The target is an initiator NS1 family protein from Rhodopirellula sp. JC737.

Target sequence: MPAEATDALRNGSAFELLSLDPSYLDAEQRPNDFHNWNTLGATPVSRDDRTKIAELLIASVPENPGAIAACFNPRHGIRVVHDNQQFDFVICFECLQIYWYIDDEKQPTILTSGSPLPAFNGILRGASIPLADPA

Starting binder, an 80-residue minibinder: GKKLTIIINVIMTQQQGIDFAQELHRVYHAKYGDRVHVIARFDYDKLRPDGHMPVTHTIVADDDDVDEDVVEVIDLPEVN

Predicted structure:
Amino acid sequence: MPAEATDALRNGSAFELLSLDPSYLDAEQRPNDFHNWNTLGATPVSRDDRTKIAELLIASVPENPGAIAACFNPRHGIRVVHDNQQFDFVICFECLQIYWYIDDEKQPTILTSGSPLPAFNGILRGASIPLADPA
Amino acid sequence: GKKLTIIINVIMTQQQGIDFAQELHRVYHAKYGDRVHVIARFDYDKLRPDGHMPVTHTIVADDDDVDEDVVEVIDLPEVN
């Protein structure tokens, strides 16, 4: 995990977890799209829950098996504010990729594993936020 | 249907390998729809100081026009 992304996930404010639909939609039809991905809902996350999922996501990067699948189907997002910048993470646990942005500028892709998926979905379900269909 | 497997070996950066895998998926998905999968594998043991490493792209498709399983291996020049 790049040091800037790690620092934002651990220390940022206004931490939100998003449920995304991997169906690509025209931004004009969905004014609240998360980097062109349909948002099914978003929730602020408690300090304990954000620490759990941030550390799971950070630990999942060295777990990547040295591979990705090319079909990008993100189902999760994170938004956090750090050092007066907005950090956005578009997470595809299915394809082992994270697209991330600093103030809407795309950064080099991060490779990850699927191991954090149950914890992310547990928080979203606990907040009564719909999940996209599984892969 | 029989399987067509295309293996592309190329030396590139991690981001180049991700982008190429997505382009391969777009191209082959146009013909095969959901009957194609593309996986990129990164050989980090051979990662160079400039960020280049061997990347293998594997395309697997169910092809109605193939009488037997086919494996093609393509070696491309290094990407700058």
């Amino acid at each position: 995990m790049p040091a800037e992304a790690t620092d934002a996930l651990r220390n940022g404010s206004a931490f939100e977890l998003l449920s995304l639909d991997p169906s690509y939609l025209d931004a004009e039809q969905r004014p609240n799209d998360f980097h062109n991905w349909n948002t099914l809902g978003a929730t602020p996350v408690s300090r304990d829950d954000r620490t759990k999922i941030a550390e799971l996501l950070i630990a999942s990067v060295p777990e990547n098996p040295g591979a990705i699948a090319a079909c990008f189907n993100p189902r999760h997002g994170i938004r956090v504010v750090h050092d007066n910048q907005q950090f956005d993470f578009v997470i595809c646990f299915e394809c082992l990729q994270i697209y991330w942005y600093i103030d809407d500028e795309k950064q080099p892709t991060i490779l990850t594993s699927g191991s954090p998926l149950p914890a992310f979905n547990g928080i979203l379900r606990g907040a009564s936020i719909p999940l996209a269909d599984p892969a | 249907g029989k399987k067509l497997t295309i293996i592309i070996n190329v030396i590139m950066t991690q981001q180049q390998g991700i982008d190429f895998a997505q382009e391969l998926h777009r191209v082959y998905h146009a013909k095969y729809g959901d009957r194609v999968h593309v996986i990129a594998r990164f050989d980090y043991d051979k990662l160079r100081p400039d960020g280049h490493m061997p990347v293998t792209h594997t395309i697997v498709a169910d092809d109605d026009d193939v009488d037997e399983d086919v494996v093609e291996v393509i070696d491309l020049p290094e990407v700058n």

Everything said here about structures and binding comes from computed predictions, not from measurements.

Round 1 makes A40V in the binder's second strand and is predicted to weaken binding. Like alanine, valine forms a backbone hydrogen bond with the target's I68 and packs against it. The binder's neighbouring residues rearrange, however, with I18 picking up contact with I68 and F42 losing it. This suggests that even a modest increase in bulk disturbs the fit around I68. The starting design remains the incumbent, the best design so far and the basis for the next round.

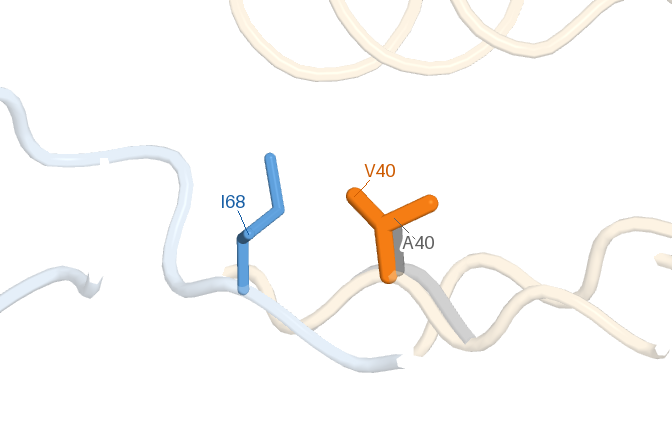
A40V beside the target's I68, with the old side chain in gray, the new one in orange and the target in blue. Only one of the repeated predictions is pictured each time, with dashes for its possible hydrogen bonds; some don't hold up in repeat predictions, and the text doesn't count them.

Round 2 combines Q22F with R41I and comes out far behind in the prediction. Q22, on the binder's first helix, hydrogen-bonds to the target's Y99, while R41 on the second strand only grazes the target's G66 and A67. The model cannot place the mutant with confidence, so there are no new contacts to read. Phenylalanine cannot reproduce the glutamine's hydrogen bond, which is a plausible cost, but either mutation could be responsible.

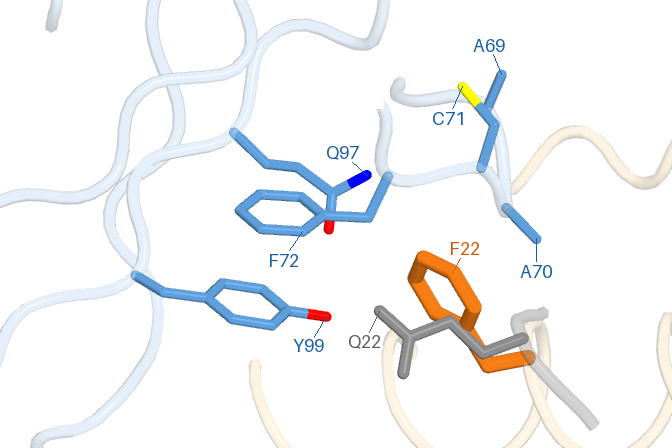
Q22F with the target's A69, A70, C71, F72, Q97 and Y99.

In round 3, Q14F and I18S together give a much poorer predicted binder. Both sit on the first helix, where Q14 rests against the target's L111 and I18 against its T109 and L111. No reliable complex emerges. A rigid ring at 14 may be hard to accommodate, and a small polar serine at 18 would give up hydrophobic contact.

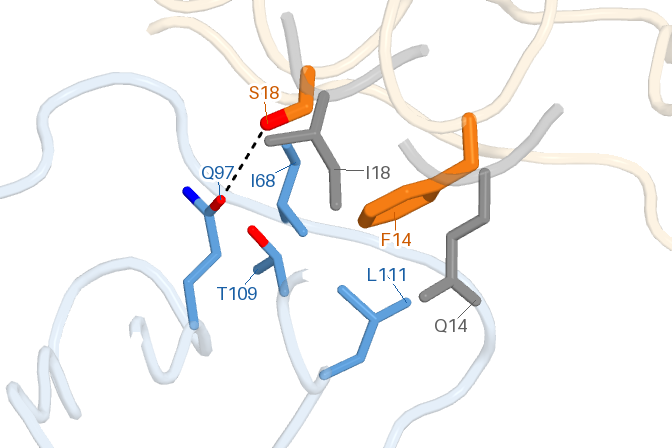
Q14F and I18S near the target's I68, Q97, T109 and L111.

Round 4 pairs A21P with A40S, for a large predicted loss. Proline at helix position 21 brushes the target's I68 and A70 just as alanine does. Serine at 40 keeps the backbone hydrogen bond to I68 but no longer packs on it, and the binder's Q15 loses its hydrogen bonds to the target's T109. Proline tends to distort helices, which might displace Q15, although its effect cannot be separated from the serine's.

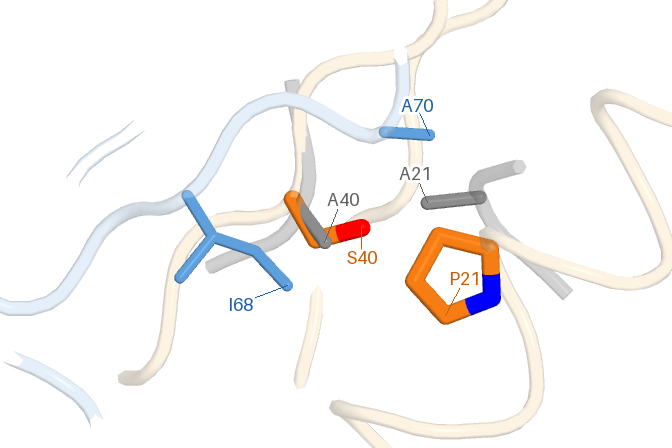
A21P and A40S with the target's I68 and A70.

With F42I alone, round 5 is far less likely to bind, by the model. In the incumbent, F42 on the second strand makes a backbone hydrogen bond with the target's G66 and packs against G66, I68 and L111. The isoleucine variant has no dependable docked position. Since both side chains are hydrophobic, the likely issue is shape: a shorter, branched residue may not span the surface that the flat ring covers.

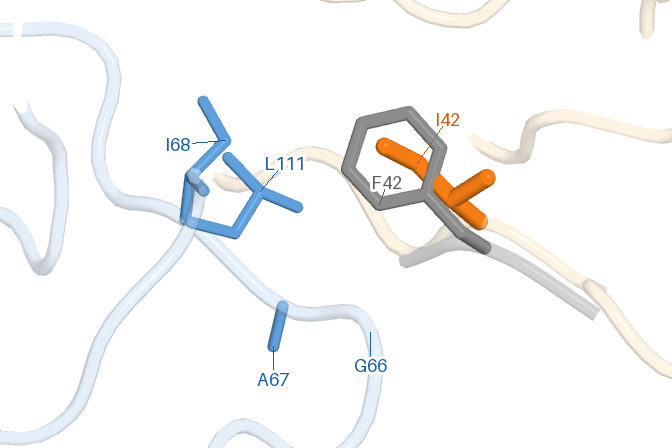
F42I among the target's G66, A67, I68 and L111.

Round 6 tries Q14N with A40M and is predicted to weaken binding greatly. The incumbent uses Q14 to touch the target's L111 and A40 to lie against its I68, whereas the mutant's placement is uncertain. Asparagine has less reach than glutamine, and methionine needs much more room than alanine. Crowding at 40 would agree with round 1, but the pair does not prove it.

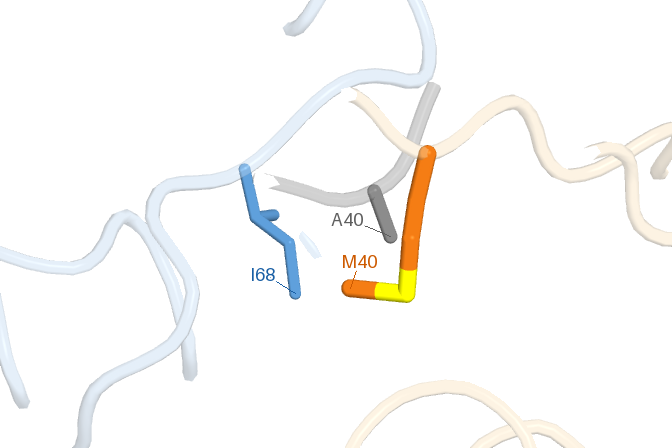
A40M next to the target's I68.

Round 7 makes Q14Y by itself, and the result falls far behind in the prediction. The model offers no trustworthy arrangement to compare with glutamine's packing on the target's L111. An aromatic ring might seem a natural partner for leucine, yet this helix position appears to suit the slimmer, more flexible glutamine.

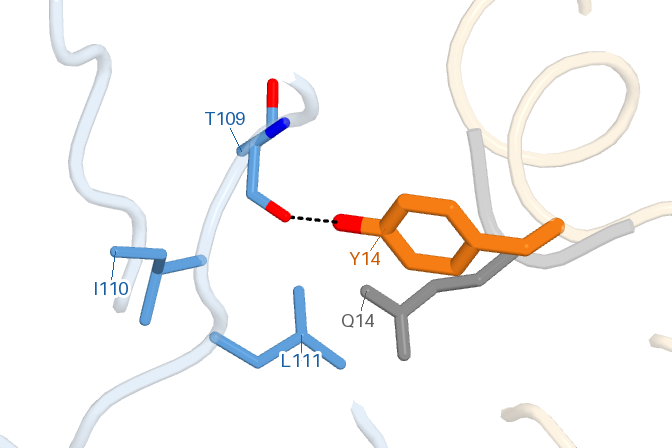
Q14Y with the target's T109, I110 and L111.

V38Y, in round 8, is a much poorer predicted binder. V38 lies on the second strand, where it forms a backbone hydrogen bond with the target's A70 and packs against it. With tyrosine, the model finds no convincing way to dock the binder. Backbone pairing holds the chains close together here, perhaps too close for a large ring.

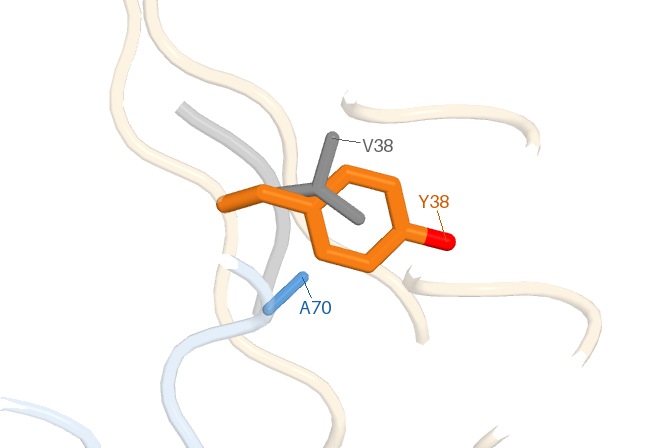
V38Y beside the target's A70.

Round 9 changes the first helix with I18H and Q22M, and the outcome is a predicted loss. Isoleucine at 18 packs on the target's T109 and L111. Histidine keeps T109, leaves L111, reaches I68, Q97 and Y99, and hydrogen-bonds to Q97. Methionine at 22 trades the hydrogen bond to the target's Y99 for packing on its A70. The new contacts evidently do not make up for what is lost, which may include the cost of partly burying a polar histidine.

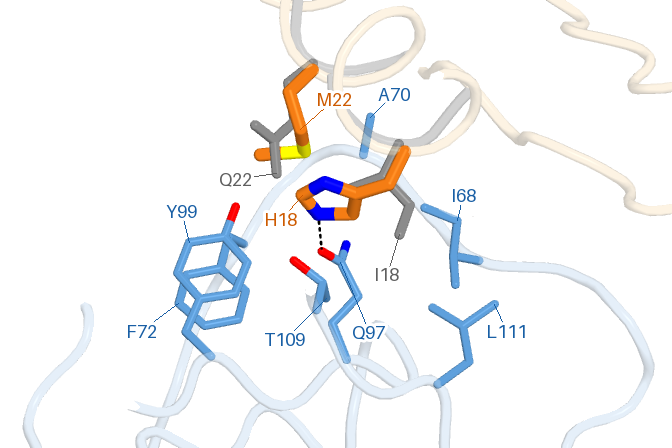
I18H and Q22M with the target's I68, A70, F72, Q97, Y99, T109 and L111.

In round 10, R41K and F42M are predicted to weaken binding sharply. Where arginine hardly meets the target, lysine hydrogen-bonds to the backbone of its P65, and the binder's Q22 gains a hydrogen bond to the target's Q97. Methionine at 42 preserves the backbone bond and packing with the target's G66 but loses I68 and L111. Read alongside round 5, this suggests that the ring's hydrophobic contacts outweigh the added hydrogen bonds, though the lysine is never tested separately.

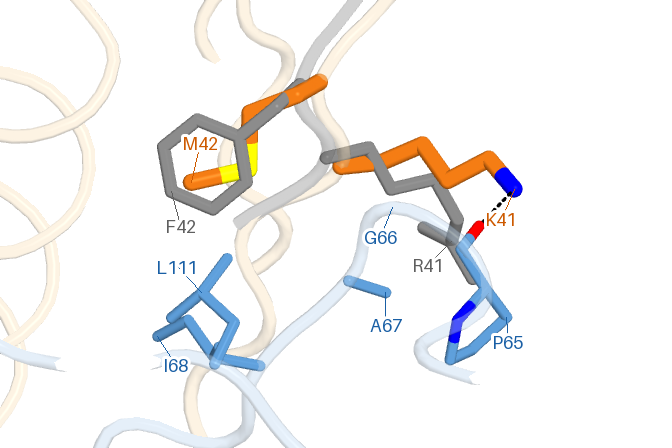
R41K and F42M near the target's P65, G66, A67, I68 and L111.

Round 11, A40F, leaves the design far less likely to bind, by the model. Alanine fits against the target's I68 while its backbone pairs with that residue, and phenylalanine yields no credible complex. As a single mutation, it strengthens the inference from valine that space at 40 is tight.

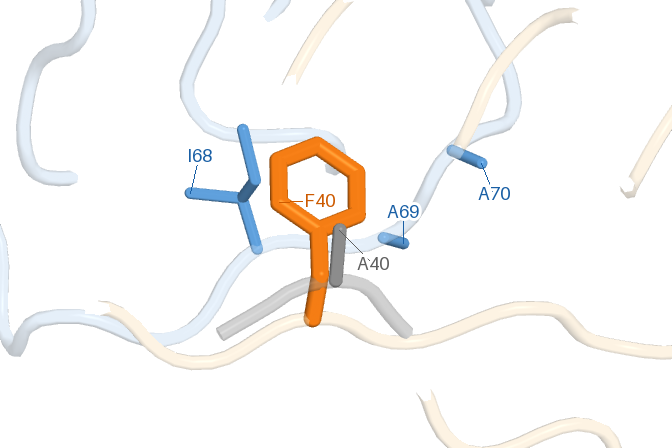
A40F with the target's I68, A69 and A70.

Round 12 brings together I39L and Y44A and comes out ahead in the prediction. On the second strand, isoleucine at 39 only skims the target's A67 and I68, whereas leucine packs on its A69. In the following loop, alanine at 44 gives up the tyrosine's packing on the target's G66 and has no consistent contact. Leucine branches farther from the backbone, which may help it reach A69, but removing the tyrosine could also contribute. Both mutations are carried forward in the new incumbent.

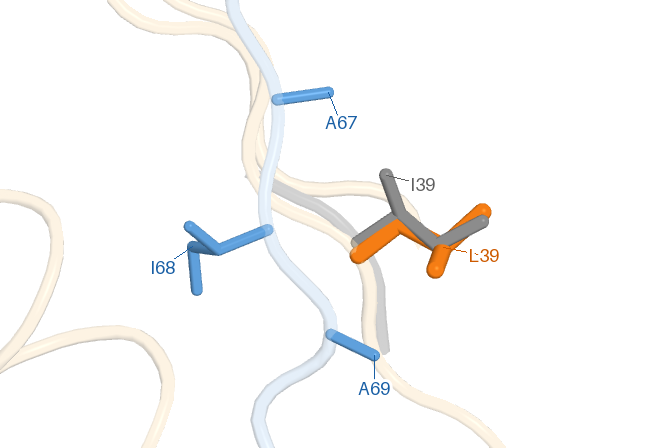
I39L alongside the target's A67, I68 and A69.

Round 13 adds A21I to that design, for a large predicted loss. Alanine at this helix position makes only glancing contact with the target's I68 and A70, and the isoleucine variant cannot be docked with any certainty. What looks like a gap to fill may be clearance that the helix needs.

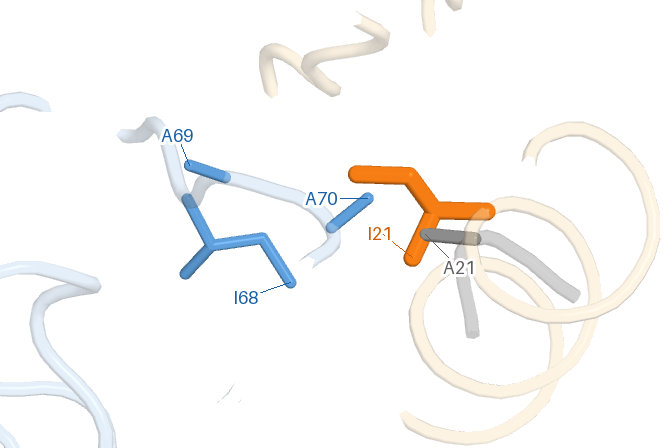
A21I facing the target's I68, A69 and A70.

V38F and F42W make round 14 a far poorer predicted binder. In the incumbent, V38 pairs with and packs on the target's A70, while F42 pairs with its G66 and packs on A67, I68 and L111. Enlarging both strand residues leaves the model without a reliable complex. Round 8 makes the ring at 38 a suspect, so tryptophan at 42 cannot be judged independently.

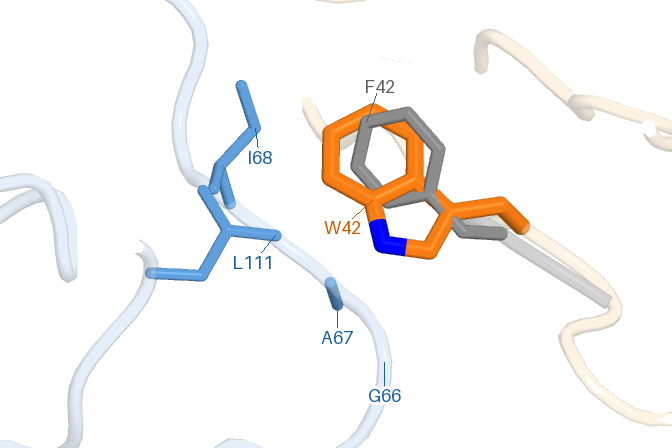
F42W with the target's G66, A67, I68 and L111.

Round 15 makes V70E in the binder's fourth strand and leaves predicted binding about the same. Neither valine nor glutamate has a lasting contact with the target, which probably explains why the added charge matters so little. The mutation is not kept.

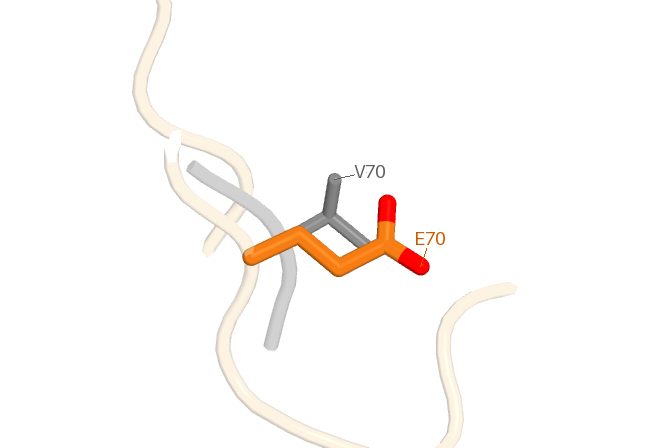
The binder's V70E, with no target residue close enough to be drawn.

In round 16, I18V is predicted to strengthen binding. Isoleucine packs on the target's T109 and L111, while valine packs on its I68 and T109. The binder's F42 also loses contact with the target's A67. Valine stays hydrophobic but is one carbon smaller, which may let the helix settle more comfortably against I68. The mutation joins I39L and Y44A in the incumbent.

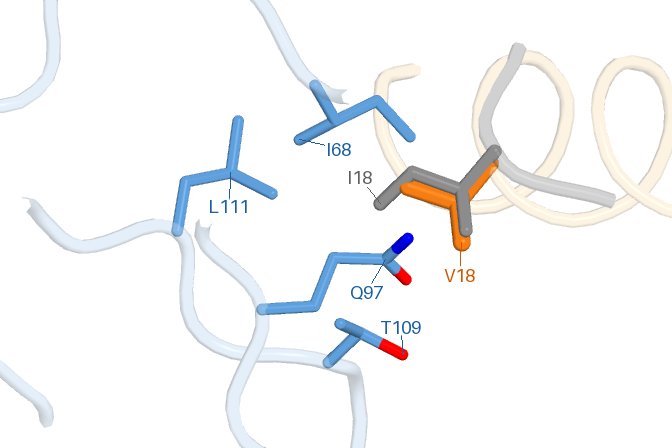
I18V among the target's I68, Q97, T109 and L111.

Round 17 combines H25N with A40G and comes out far behind in the prediction. Histidine on the first helix packs against the target's A70 and C71, but asparagine retains only A70. Glycine at 40 keeps the backbone hydrogen bond to the target's I68 and loses the packing. Both mutations strip away contact, and glycine may also loosen the strand, so the loss cannot be assigned to just one.

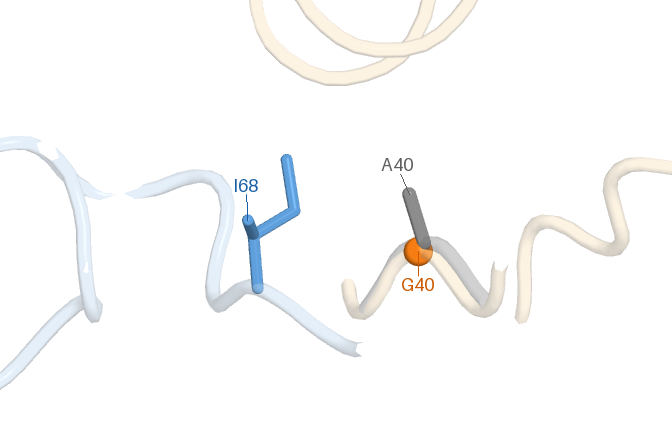
A40G beside the target's I68.

The best design overall is the one from round 16, carrying I18V, I39L and Y44A. It is a far better predicted binder than the start, and the model is confident of its interface.

Final binder: GKKLTIIINVIMTQQQGVDFAQELHRVYHAKYGDRVHVLARFDADKLRPDGHMPVTHTIVADDDDVDEDVVEVIDLPEVN

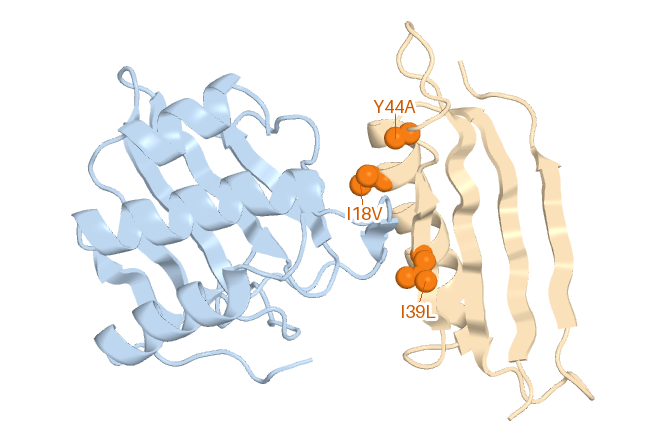
The whole final complex, with the target in pale blue, the binder in pale orange and the side chains that differ from the start as orange spheres.

For this target, the predictions favor a binder strand that pairs through its backbone at 38, 40 and 42 with the target's A70, I68 and G66. They favor a compact valine at 38, alanine at 40, and phenylalanine at 42 to reach the target's I68 and L111. Leucine at 39 adds packing on the target's A69, and the tyrosine at 44 is dispensable in its company.

On the binder's helix, the predictions favor a small hydrophobic valine at 18 against the target's I68 and T109, alanine at 21, and a slender glutamine at 14 against its L111. The best design also retains Q15 and Q22, which hydrogen-bond to the target's T109 and Y99, and H25 against its A70 and C71, though none of these is tested alone.

The clearest things to avoid are extra bulk at 21 and 40, tyrosine at 14 or 38, and isoleucine in place of the ring at 42. Paired mutations also caution against proline in the helix, polar residues at 18, and serine or glycine at 40. Overall, the model prefers closely fitted side chains around the target's I68 to larger ones, and new hydrogen bonds do not rescue the designs that give up existing contacts.